# Nanobody changes at the surface of an SMI1/KNR4 family protein

The binder covered a largely helical surface on an SMI1/KNR4 family protein from Comamonadaceae. Two helical stretches and nearby loops presented a mixture of hydrophobic, small polar and charged side chains. All structures and binding outcomes described here came from computational prediction, not measurement.

Target sequence: MPFDVDDRFIDAAESDLQTRFPSTYRAAMRKRNGGAVSTPDDDWEIHPVADSSDRKRLARTLSSVVSETLVARDWPGFPQGAVAIANNGAGDLLVFMPKGEDLGAEVFAWRHDSQELDQIAADFSALS

Starting nanobody sequence: EVQLVESGGGLVQAGGSLRLSCVASGIKYGFLYGAWYRQPPGNERDWVATIVNSIPDYADSVKGRFTVSRDNAKNTLYLQMNSLEPEDTATYYCWDIYRDIWGQGTLVTVSS

Folding the sequences together gives this model.
Amino acid sequence: MPFDVDDRFIDAAESDLQTRFPSTYRAAMRKRNGGAVSTPDDDWEIHPVADSSDRKRLARTLSSVVSETLVARDWPGFPQGAVAIANNGAGDLLVFMPKGEDLGAEVFAWRHDSQELDQIAADFSALS
Amino acid sequence: EVQLVESGGGLVQAGGSLRLSCVASGIKYGFLYGAWYRQPPGNERDWVATIVNSIPDYADSVKGRFTVSRDNAKNTLYLQMNSLEPEDTATYYCWDIYRDIWGQGTLVTVSS
């Protein structure tokens, strides 16, 4: 079961990614920092926000939205400015796409092998 | 192969300052999660400071005197140590928490 997370760690993740998360994503992550969601076609593991408030929380959140996004930026065809918020364990990612200086609220699935990018939800709160 | 190399240690008089550096080779993206530990002579290794994303945290004994920071463009973790006291004498180690790799250590000796 994922823990909650303080806003200060979400703020730090935004700072490291030089962007601002959608409000529905921030609200969801504050209450449940990680976990799994399902879409009609797949199951996804949500990348947590790194939480250094104690050693156990940090150990559980090392593969964070920041770290996974930075790694994904080296992958062929990963969309410029995208933030990787979940993975399916097969190389595909759920992402937010840039919208001005911030991120748009829409959730897209990026398929690593075809490099297709498909909107799958209007915002994070629409994921189960 | 990833290696961490600390530098900047040495002999300093009490009240003085030192800046330690830890350069990571063979990595991308710098220090995602970094820490400093120290091992005083004849003692166990003690936590000094951690930085996760942009959030530093410190042991009570060093708060207000030490500052941890990083420069991801240079793959470098820093520890600025001010108002040094003889009890700060130790070998200082950096730790890449994300990759679970330690440096070799750099000796800091604070004389009275």

Residues are numbered sequentially along each chain, without an antibody numbering scheme. In the starting model, the binder's CDR1 loop lay against target Ala50 and the stretch from Leu62 to Asp74. CDR2 reached the target helix spanning Arg8 to Asp16, along with Ser52 and Leu58, and CDR3 touched target Leu58 and Ser67. Framework Arg70 formed a salt bridge with target Asp16.

Each candidate was built on and compared with the baseline, the best design up to that point. Every change refers to a binder residue, and its contact partners belong to the target.

## CDR1 and the surface from Leu62 to Asp74

The first candidate combined p.Tyr33Met in CDR1 with p.Ser54Asn in CDR2. Tyr33 had packed against target Ala50 and Leu62 and hydrogen-bonded to Ser64 and the Leu62 backbone, while Ser54 grazed Asp16. Predicted engagement of the target intensified, and both changes entered the baseline. Met33 kept only the Leu62 contact, and Asn54 remained peripheral. Elsewhere, binder Lys28 gained packing against Asp74, and binder Tyr98 a hydrogen bond to Glu68. Flexible methionine may have let the neighboring loops settle better, although the altered side chains' own contacts did not explain the gain.

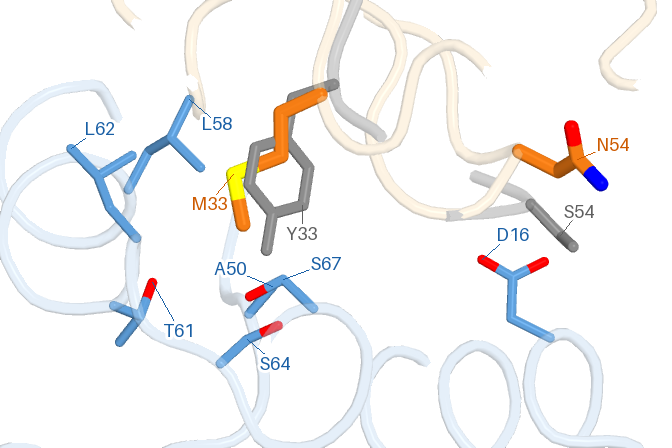
Changes p.Tyr33Met and p.Ser54Asn near target Asp16, Ala50, Leu62 and Ser64, with old side chains gray, new ones orange and target residues blue. Each close-up shows one of several predicted models, with close polar atoms joined by dashes; only those that persist from model to model count as bonds in the text.

Next, p.Tyr29Leu altered a CDR1 residue resting on target Leu70, and p.Ile97Thr a CDR3 residue skimming Leu58 and Leu62. Binding was predicted to be far weaker than that of the baseline, which was retained. The candidate could not be placed reliably on the target. Losing the ring at 29 or hydrophobic bulk at 97 could have been responsible.

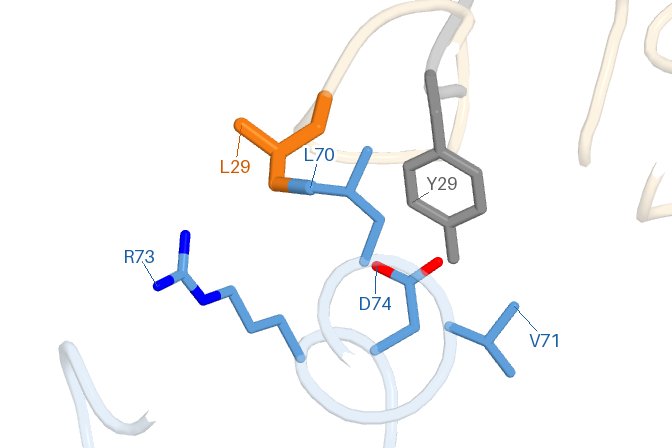
Change p.Tyr29Leu beside target Leu70, Val71 and Asp74.

The following candidate carried p.Tyr29His and p.Asn53Leu. Tyr29 lay against target Leu70, and Asn53 in CDR2 against Ala12 and Asp16. The modelled hold on the target tightened, and both changes were carried forward. His29 preserved the Leu70 packing and hydrogen-bonded to Asp74 and the Leu70 backbone. Leu53 kept the old contacts and reached Ala13 and Val66. A compact polar ring and fuller hydrophobic packing plausibly outweighed the loss of the binder's Lys28 contacts with Asp74 and its Tyr98 bond to Glu68.

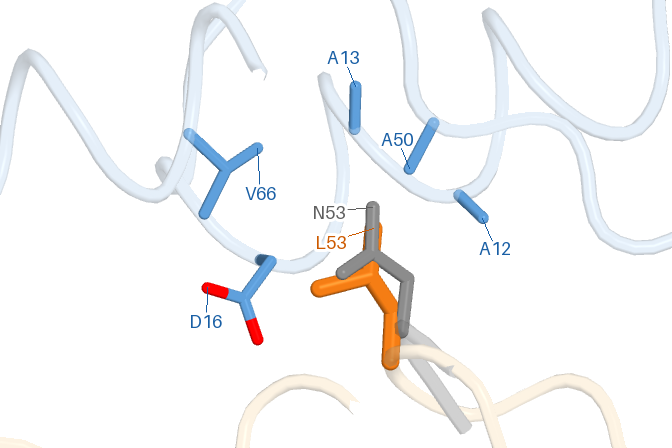
Change p.Asn53Leu among target Ala12, Ala13, Asp16 and Val66.

## The helix from Arg8 to Asp16 and its neighbors

Change p.Ile55Trp in CDR2 was paired with p.Ile97Val. Ile55 had packed against target Phe9 and Ala12, while Ile97 only brushed Leu58 and Leu62. Predicted engagement waned sharply, and neither change was kept. No dependable bound arrangement emerged. Tryptophan may have been too large to lie against the helix, though the shorter valine could also have contributed.

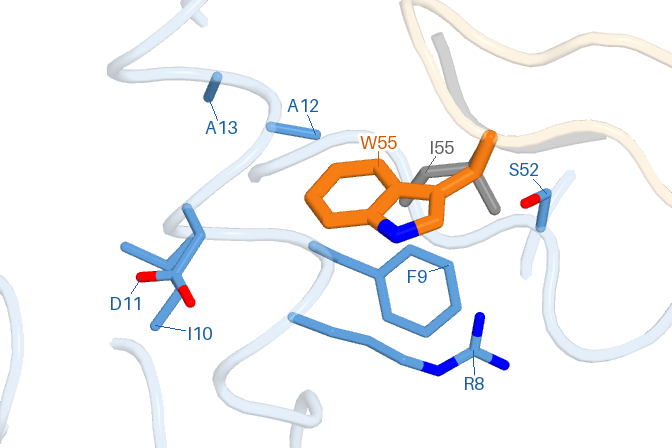
Change p.Ile55Trp, overlaid on the baseline pose, near target Arg8, Phe9 and Ala12.

Changes p.Leu32Arg in CDR1 and p.Asp57Glu in CDR2 followed. Leu32 had rested on target Ser67, and Asp57 had no stable partner. Binding was computed to be stronger than that of the baseline, and this candidate replaced it. Arg32 formed a salt bridge with Asp16 and packed against Leu70, while Glu57 formed a salt bridge with Arg8. The longer side chains apparently brought complementary charges within reach of both ends of the helix, but their separate contributions were unresolved.

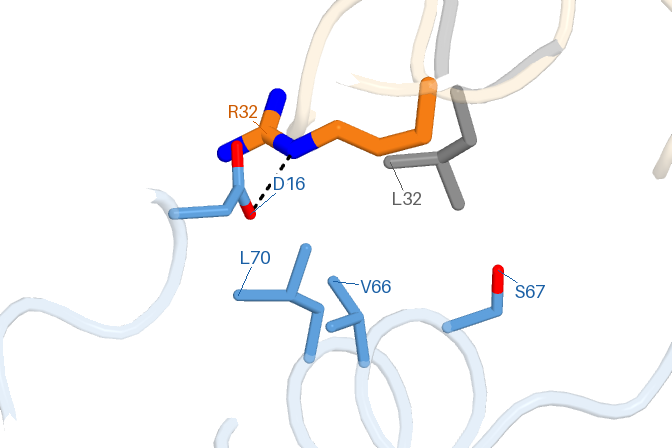
Change p.Leu32Arg with target Asp16, Ser67 and Leu70.

## CDR1 against Asp16, Leu62 and Leu70

Changes p.Arg32Tyr and p.Met33Leu altered the arginine spanning target Asp16 and Leu70 and the methionine on Leu62. The predicted hold loosened greatly, so the baseline stood. Leu33 still touched Leu62, but Tyr32 lay against Ser67, as the original leucine had. Loss of the salt bridge and Leu70 packing was the likelier cause, since neutral tyrosine cannot match aspartate's charge.

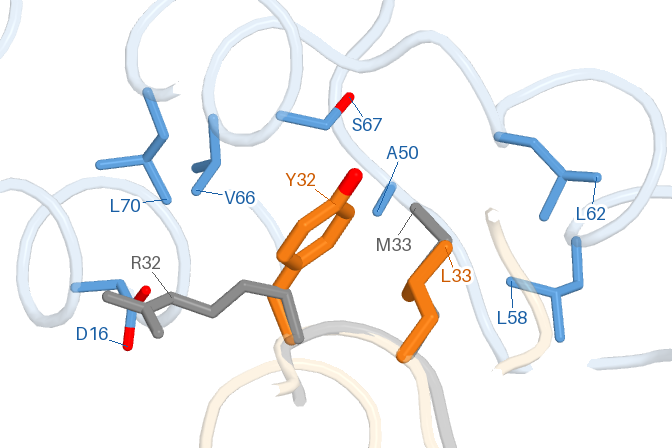
Changes p.Arg32Tyr and p.Met33Leu near target Asp16, Leu62, Ser67 and Leu70.

The next candidate joined p.His29Tyr to p.Met33Ala. His29 had bonded to target Leu70 and Asp74, and Met33 had covered Leu62. Modelled engagement fell steeply, and the pair was discarded. The position of the binder became uncertain. Earlier designs had accommodated Tyr29, which cast suspicion on alanine leaving Leu62 uncovered, although the histidine's hydrogen bonds may also have mattered.

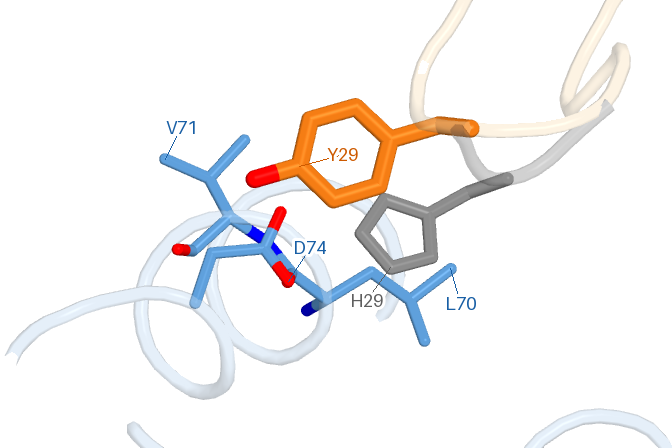
Change p.His29Tyr, superimposed on the baseline pose, beside target Leu70, Val71 and Asp74.

## CDR3 and the surface around Ser67

Change p.Leu53Val accompanied p.Tyr98Leu in CDR3. Leu53 contacted target Ala12, Ala13, Asp16 and Val66. In this baseline, Tyr98 lay across Leu62, Ser67 and Val71 and again hydrogen-bonded to Glu68. Predicted binding was much weaker than that of the baseline, and the changes were dropped. No convincing complex was obtained. Both replacements shortened well-packed side chains, and leucine lacked the hydroxyl for Glu68, so either could have been costly.

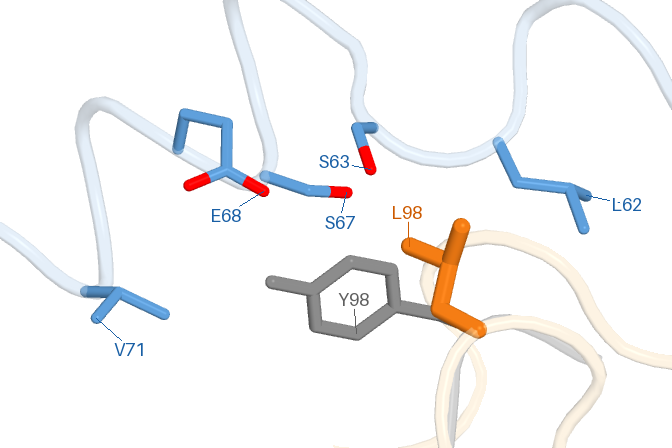
Change p.Tyr98Leu, placed on the baseline pose, near target Leu62, Ser67, Glu68 and Val71.

The same positions received p.Leu53Ile and p.Tyr98Gln, replacing the leucine between target Ala12 and Val66 and the ring over Ser67. The computed hold slackened markedly, and the baseline remained. Ile53 retained Ala12 and Asp16 but lost Ala13 and Val66, while Gln98 merely grazed Leu62 and Ser67. Binder Lys28 regained its salt bridge with Asp74, but binder Arg70 lost its own with Asp16. Because isoleucine and leucine are equal in size, the reduced packing suggested that the branch point mattered at 53.

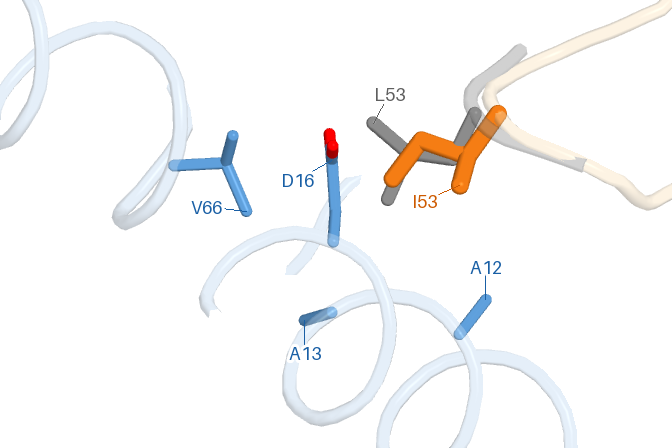
Change p.Leu53Ile beside target Ala12, Ala13, Asp16 and Val66.

Within CDR3, p.Ile97Met and p.Tyr98Ile replaced the light contact with target Leu58 and Leu62 and the broad one extending to Glu68 and Val71. Predicted engagement waned, and neither change was adopted. Met97 packed against Leu58, but Ile98 made only glancing contact with Leu62 and Ser67. The added packing at 97 probably could not repay the loss of the ring and its hydrogen bond.

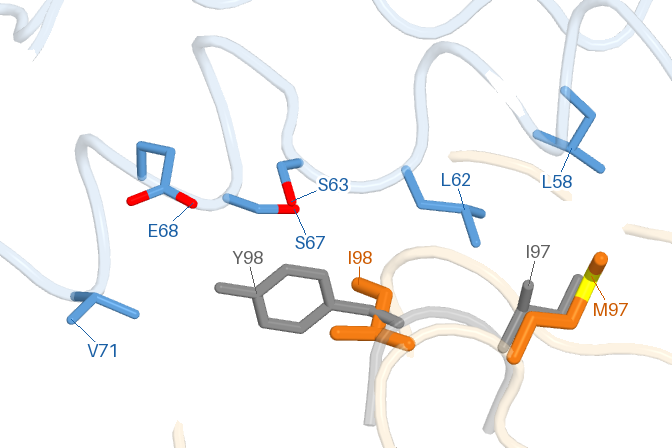
Changes p.Ile97Met and p.Tyr98Ile near target Leu58, Leu62, Ser67 and Glu68.

Changes p.His29Val and p.Tyr98Ser removed the rings that hydrogen-bonded to target Asp74 and Glu68, respectively. Binding was expected to be far weaker than that of the baseline, which was unchanged. The prediction did not settle on a binding mode. Valine's side chain cannot form hydrogen bonds, and serine was probably too short to put its hydroxyl where tyrosine's had been.

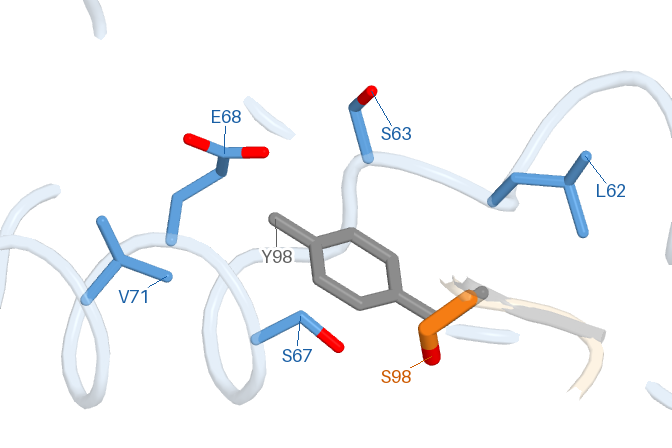
Change p.Tyr98Ser, overlaid on the baseline pose, with target Leu62, Ser67, Glu68 and Val71.

Another candidate combined p.Ile55Val, at the contact with target Phe9 and Ala12, and p.Tyr98His, at the contact around Ser67 and Glu68. The modelled hold loosened substantially, and the candidate was set aside. Val55 kept only Phe9, His98 just skimmed Leu62 and Ser67, and binder Leu53 lost Ala13. Both smaller side chains appeared to lack reach, even though histidine preserved an aromatic ring.

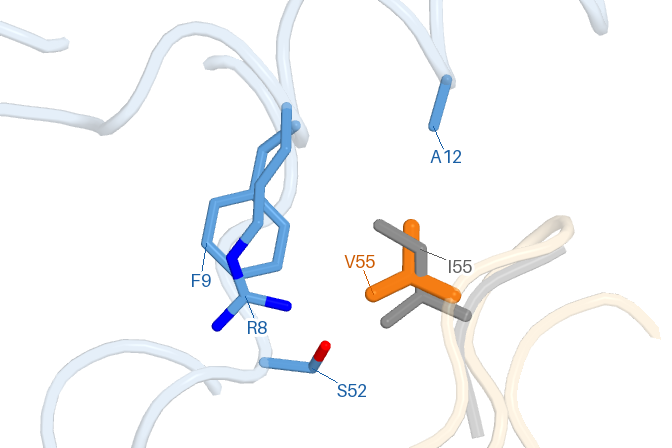
Change p.Ile55Val near target Arg8, Phe9 and Ala12.

## CDR2 along Arg8, Ala12 and Asp16

Changes p.Asn54His and p.Glu57His affected a residue at the fringe of target Ala12 and Ser15 and the salt-bridge partner of Arg8. Computed engagement declined heavily, and the baseline was kept. No trustworthy placement was found. Histidine could not supply the negative charge for Arg8, but earlier designs had docked without that bridge, so His54 may have shared responsibility.

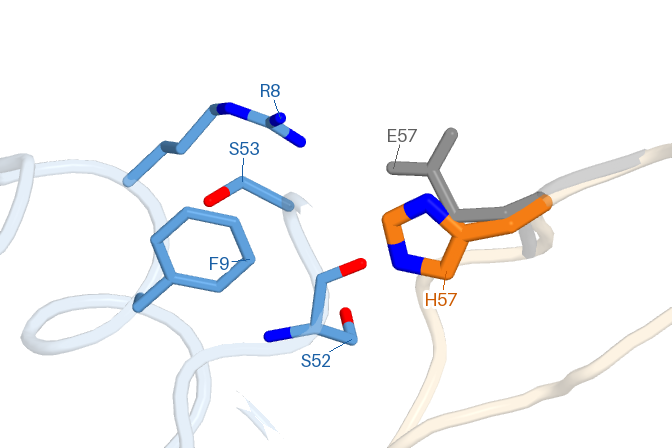
Change p.Glu57His, superimposed on the baseline pose, near target Arg8 and Phe9.

Next came p.Leu53Arg, at the patch including target Ala13 and Val66, and p.Glu57Ser, opposite Arg8. Predicted binding was far below that of the baseline, and both changes were rejected. The bound orientation was unresolved. Arginine would have pushed a large charged group into a mostly nonpolar patch, while serine offered Arg8 no countercharge.

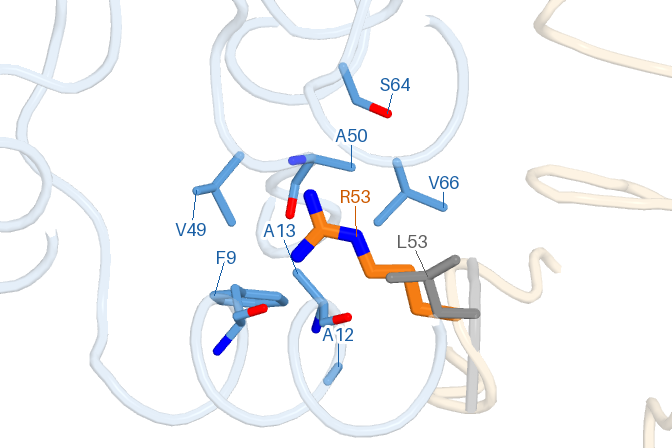
Change p.Leu53Arg, placed on the baseline pose, among target Phe9, Ala12, Ala13 and Val66.

Change p.Leu53Val was then paired with p.Ile97Ser. The old side chains had covered target Ala12, Ala13, Asp16 and Val66, and brushed Leu58 and Leu62, respectively. The predicted hold loosened severely, leaving the baseline in place. No credible complex resulted. Valine probably underfilled its site, and serine removed hydrophobic bulk beside the target's leucines.

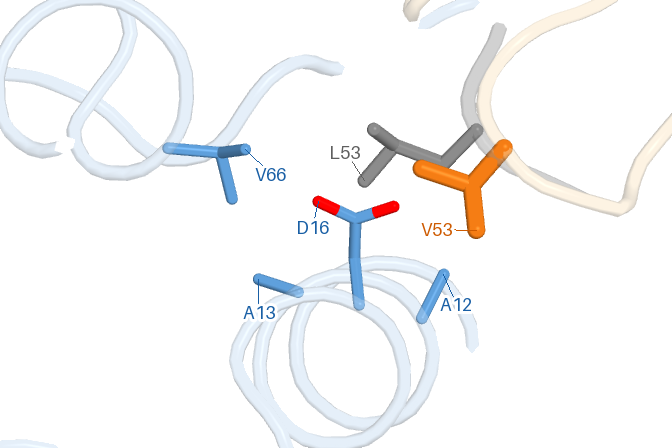
Change p.Leu53Val, overlaid on the baseline pose, with target Ala12, Ala13, Asp16 and Val66.

Changes p.Leu53Val and p.Asn54Asp altered the leucine reaching target Ala13 and Val66 and its neighbor skirting Ala12 and Ser15. Modelled engagement waned drastically, and the pair was not retained. The binder again had no well-defined position. This recurred with every Val53 candidate, implicating valine without isolating it. Asp54 may also have been repelled by nearby target Asp16.

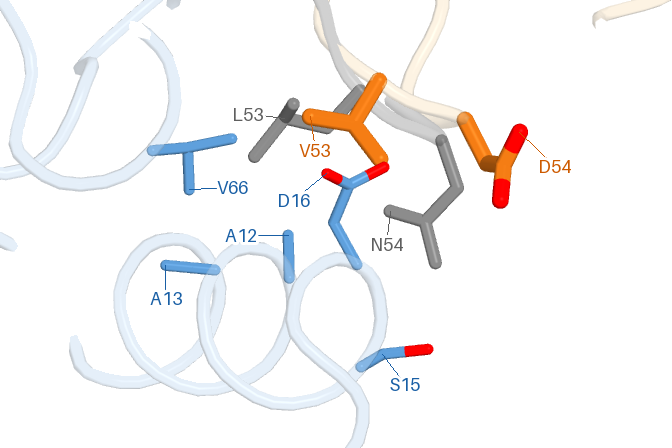
Changes p.Leu53Val and p.Asn54Asp, superimposed on the baseline pose, near target Ala12, Ser15, Asp16 and Val66.

## The resulting interface

The best design carried p.Tyr29His, p.Leu32Arg, p.Tyr33Met, p.Asn53Leu, p.Ser54Asn and p.Asp57Glu. It was predicted to bind far better than the starting nanobody, with a confidently modelled interface.

Final sequence: EVQLVESGGGLVQAGGSLRLSCVASGIKHGFRMGAWYRQPPGNERDWVATIVLNIPEYADSVKGRFTVSRDNAKNTLYLQMNSLEPEDTATYYCWDIYRDIWGQGTLVTVSS

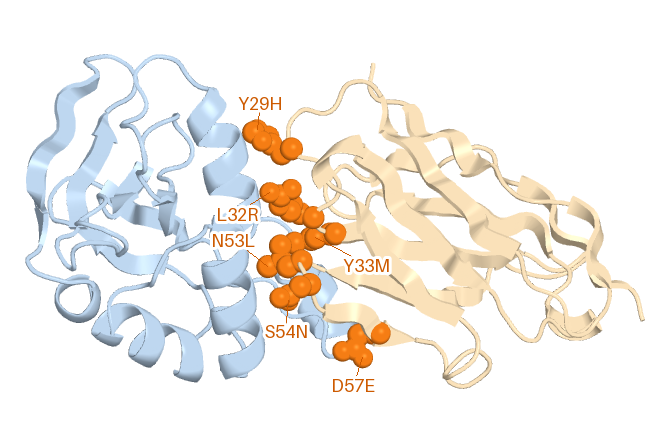
The whole final complex, with the target pale blue, the binder pale orange and side chains differing from the start shown as orange spheres.

Because changes came in pairs, preferences at single positions remained inferences. The predictions favored well-fitted hydrophobic side chains on the binder: Leu53 against target Ala12, Ala13 and Val66, Ile55 against Phe9 and Ala12, and Met33 against Leu62. Binder Val52, never varied, packed against target Ser52 and Leu58. They also favored long, complementary charges, with binder Arg32 and Arg70 facing Asp16 and binder Glu57 facing Arg8. Hydrogen-bonding rings completed the interface: binder His29 at Leu70 and Asp74, and binder Tyr98 across Leu62, Ser67 and Val71, reaching Glu68.

The predictions argued against replacing Tyr98, removing the charge at 32 or 57, or placing a beta-branched residue or arginine at 53. They likewise disfavored candidates with tryptophan or valine at 55, an aliphatic residue at 29, alanine at 33, or a smaller side chain at 97.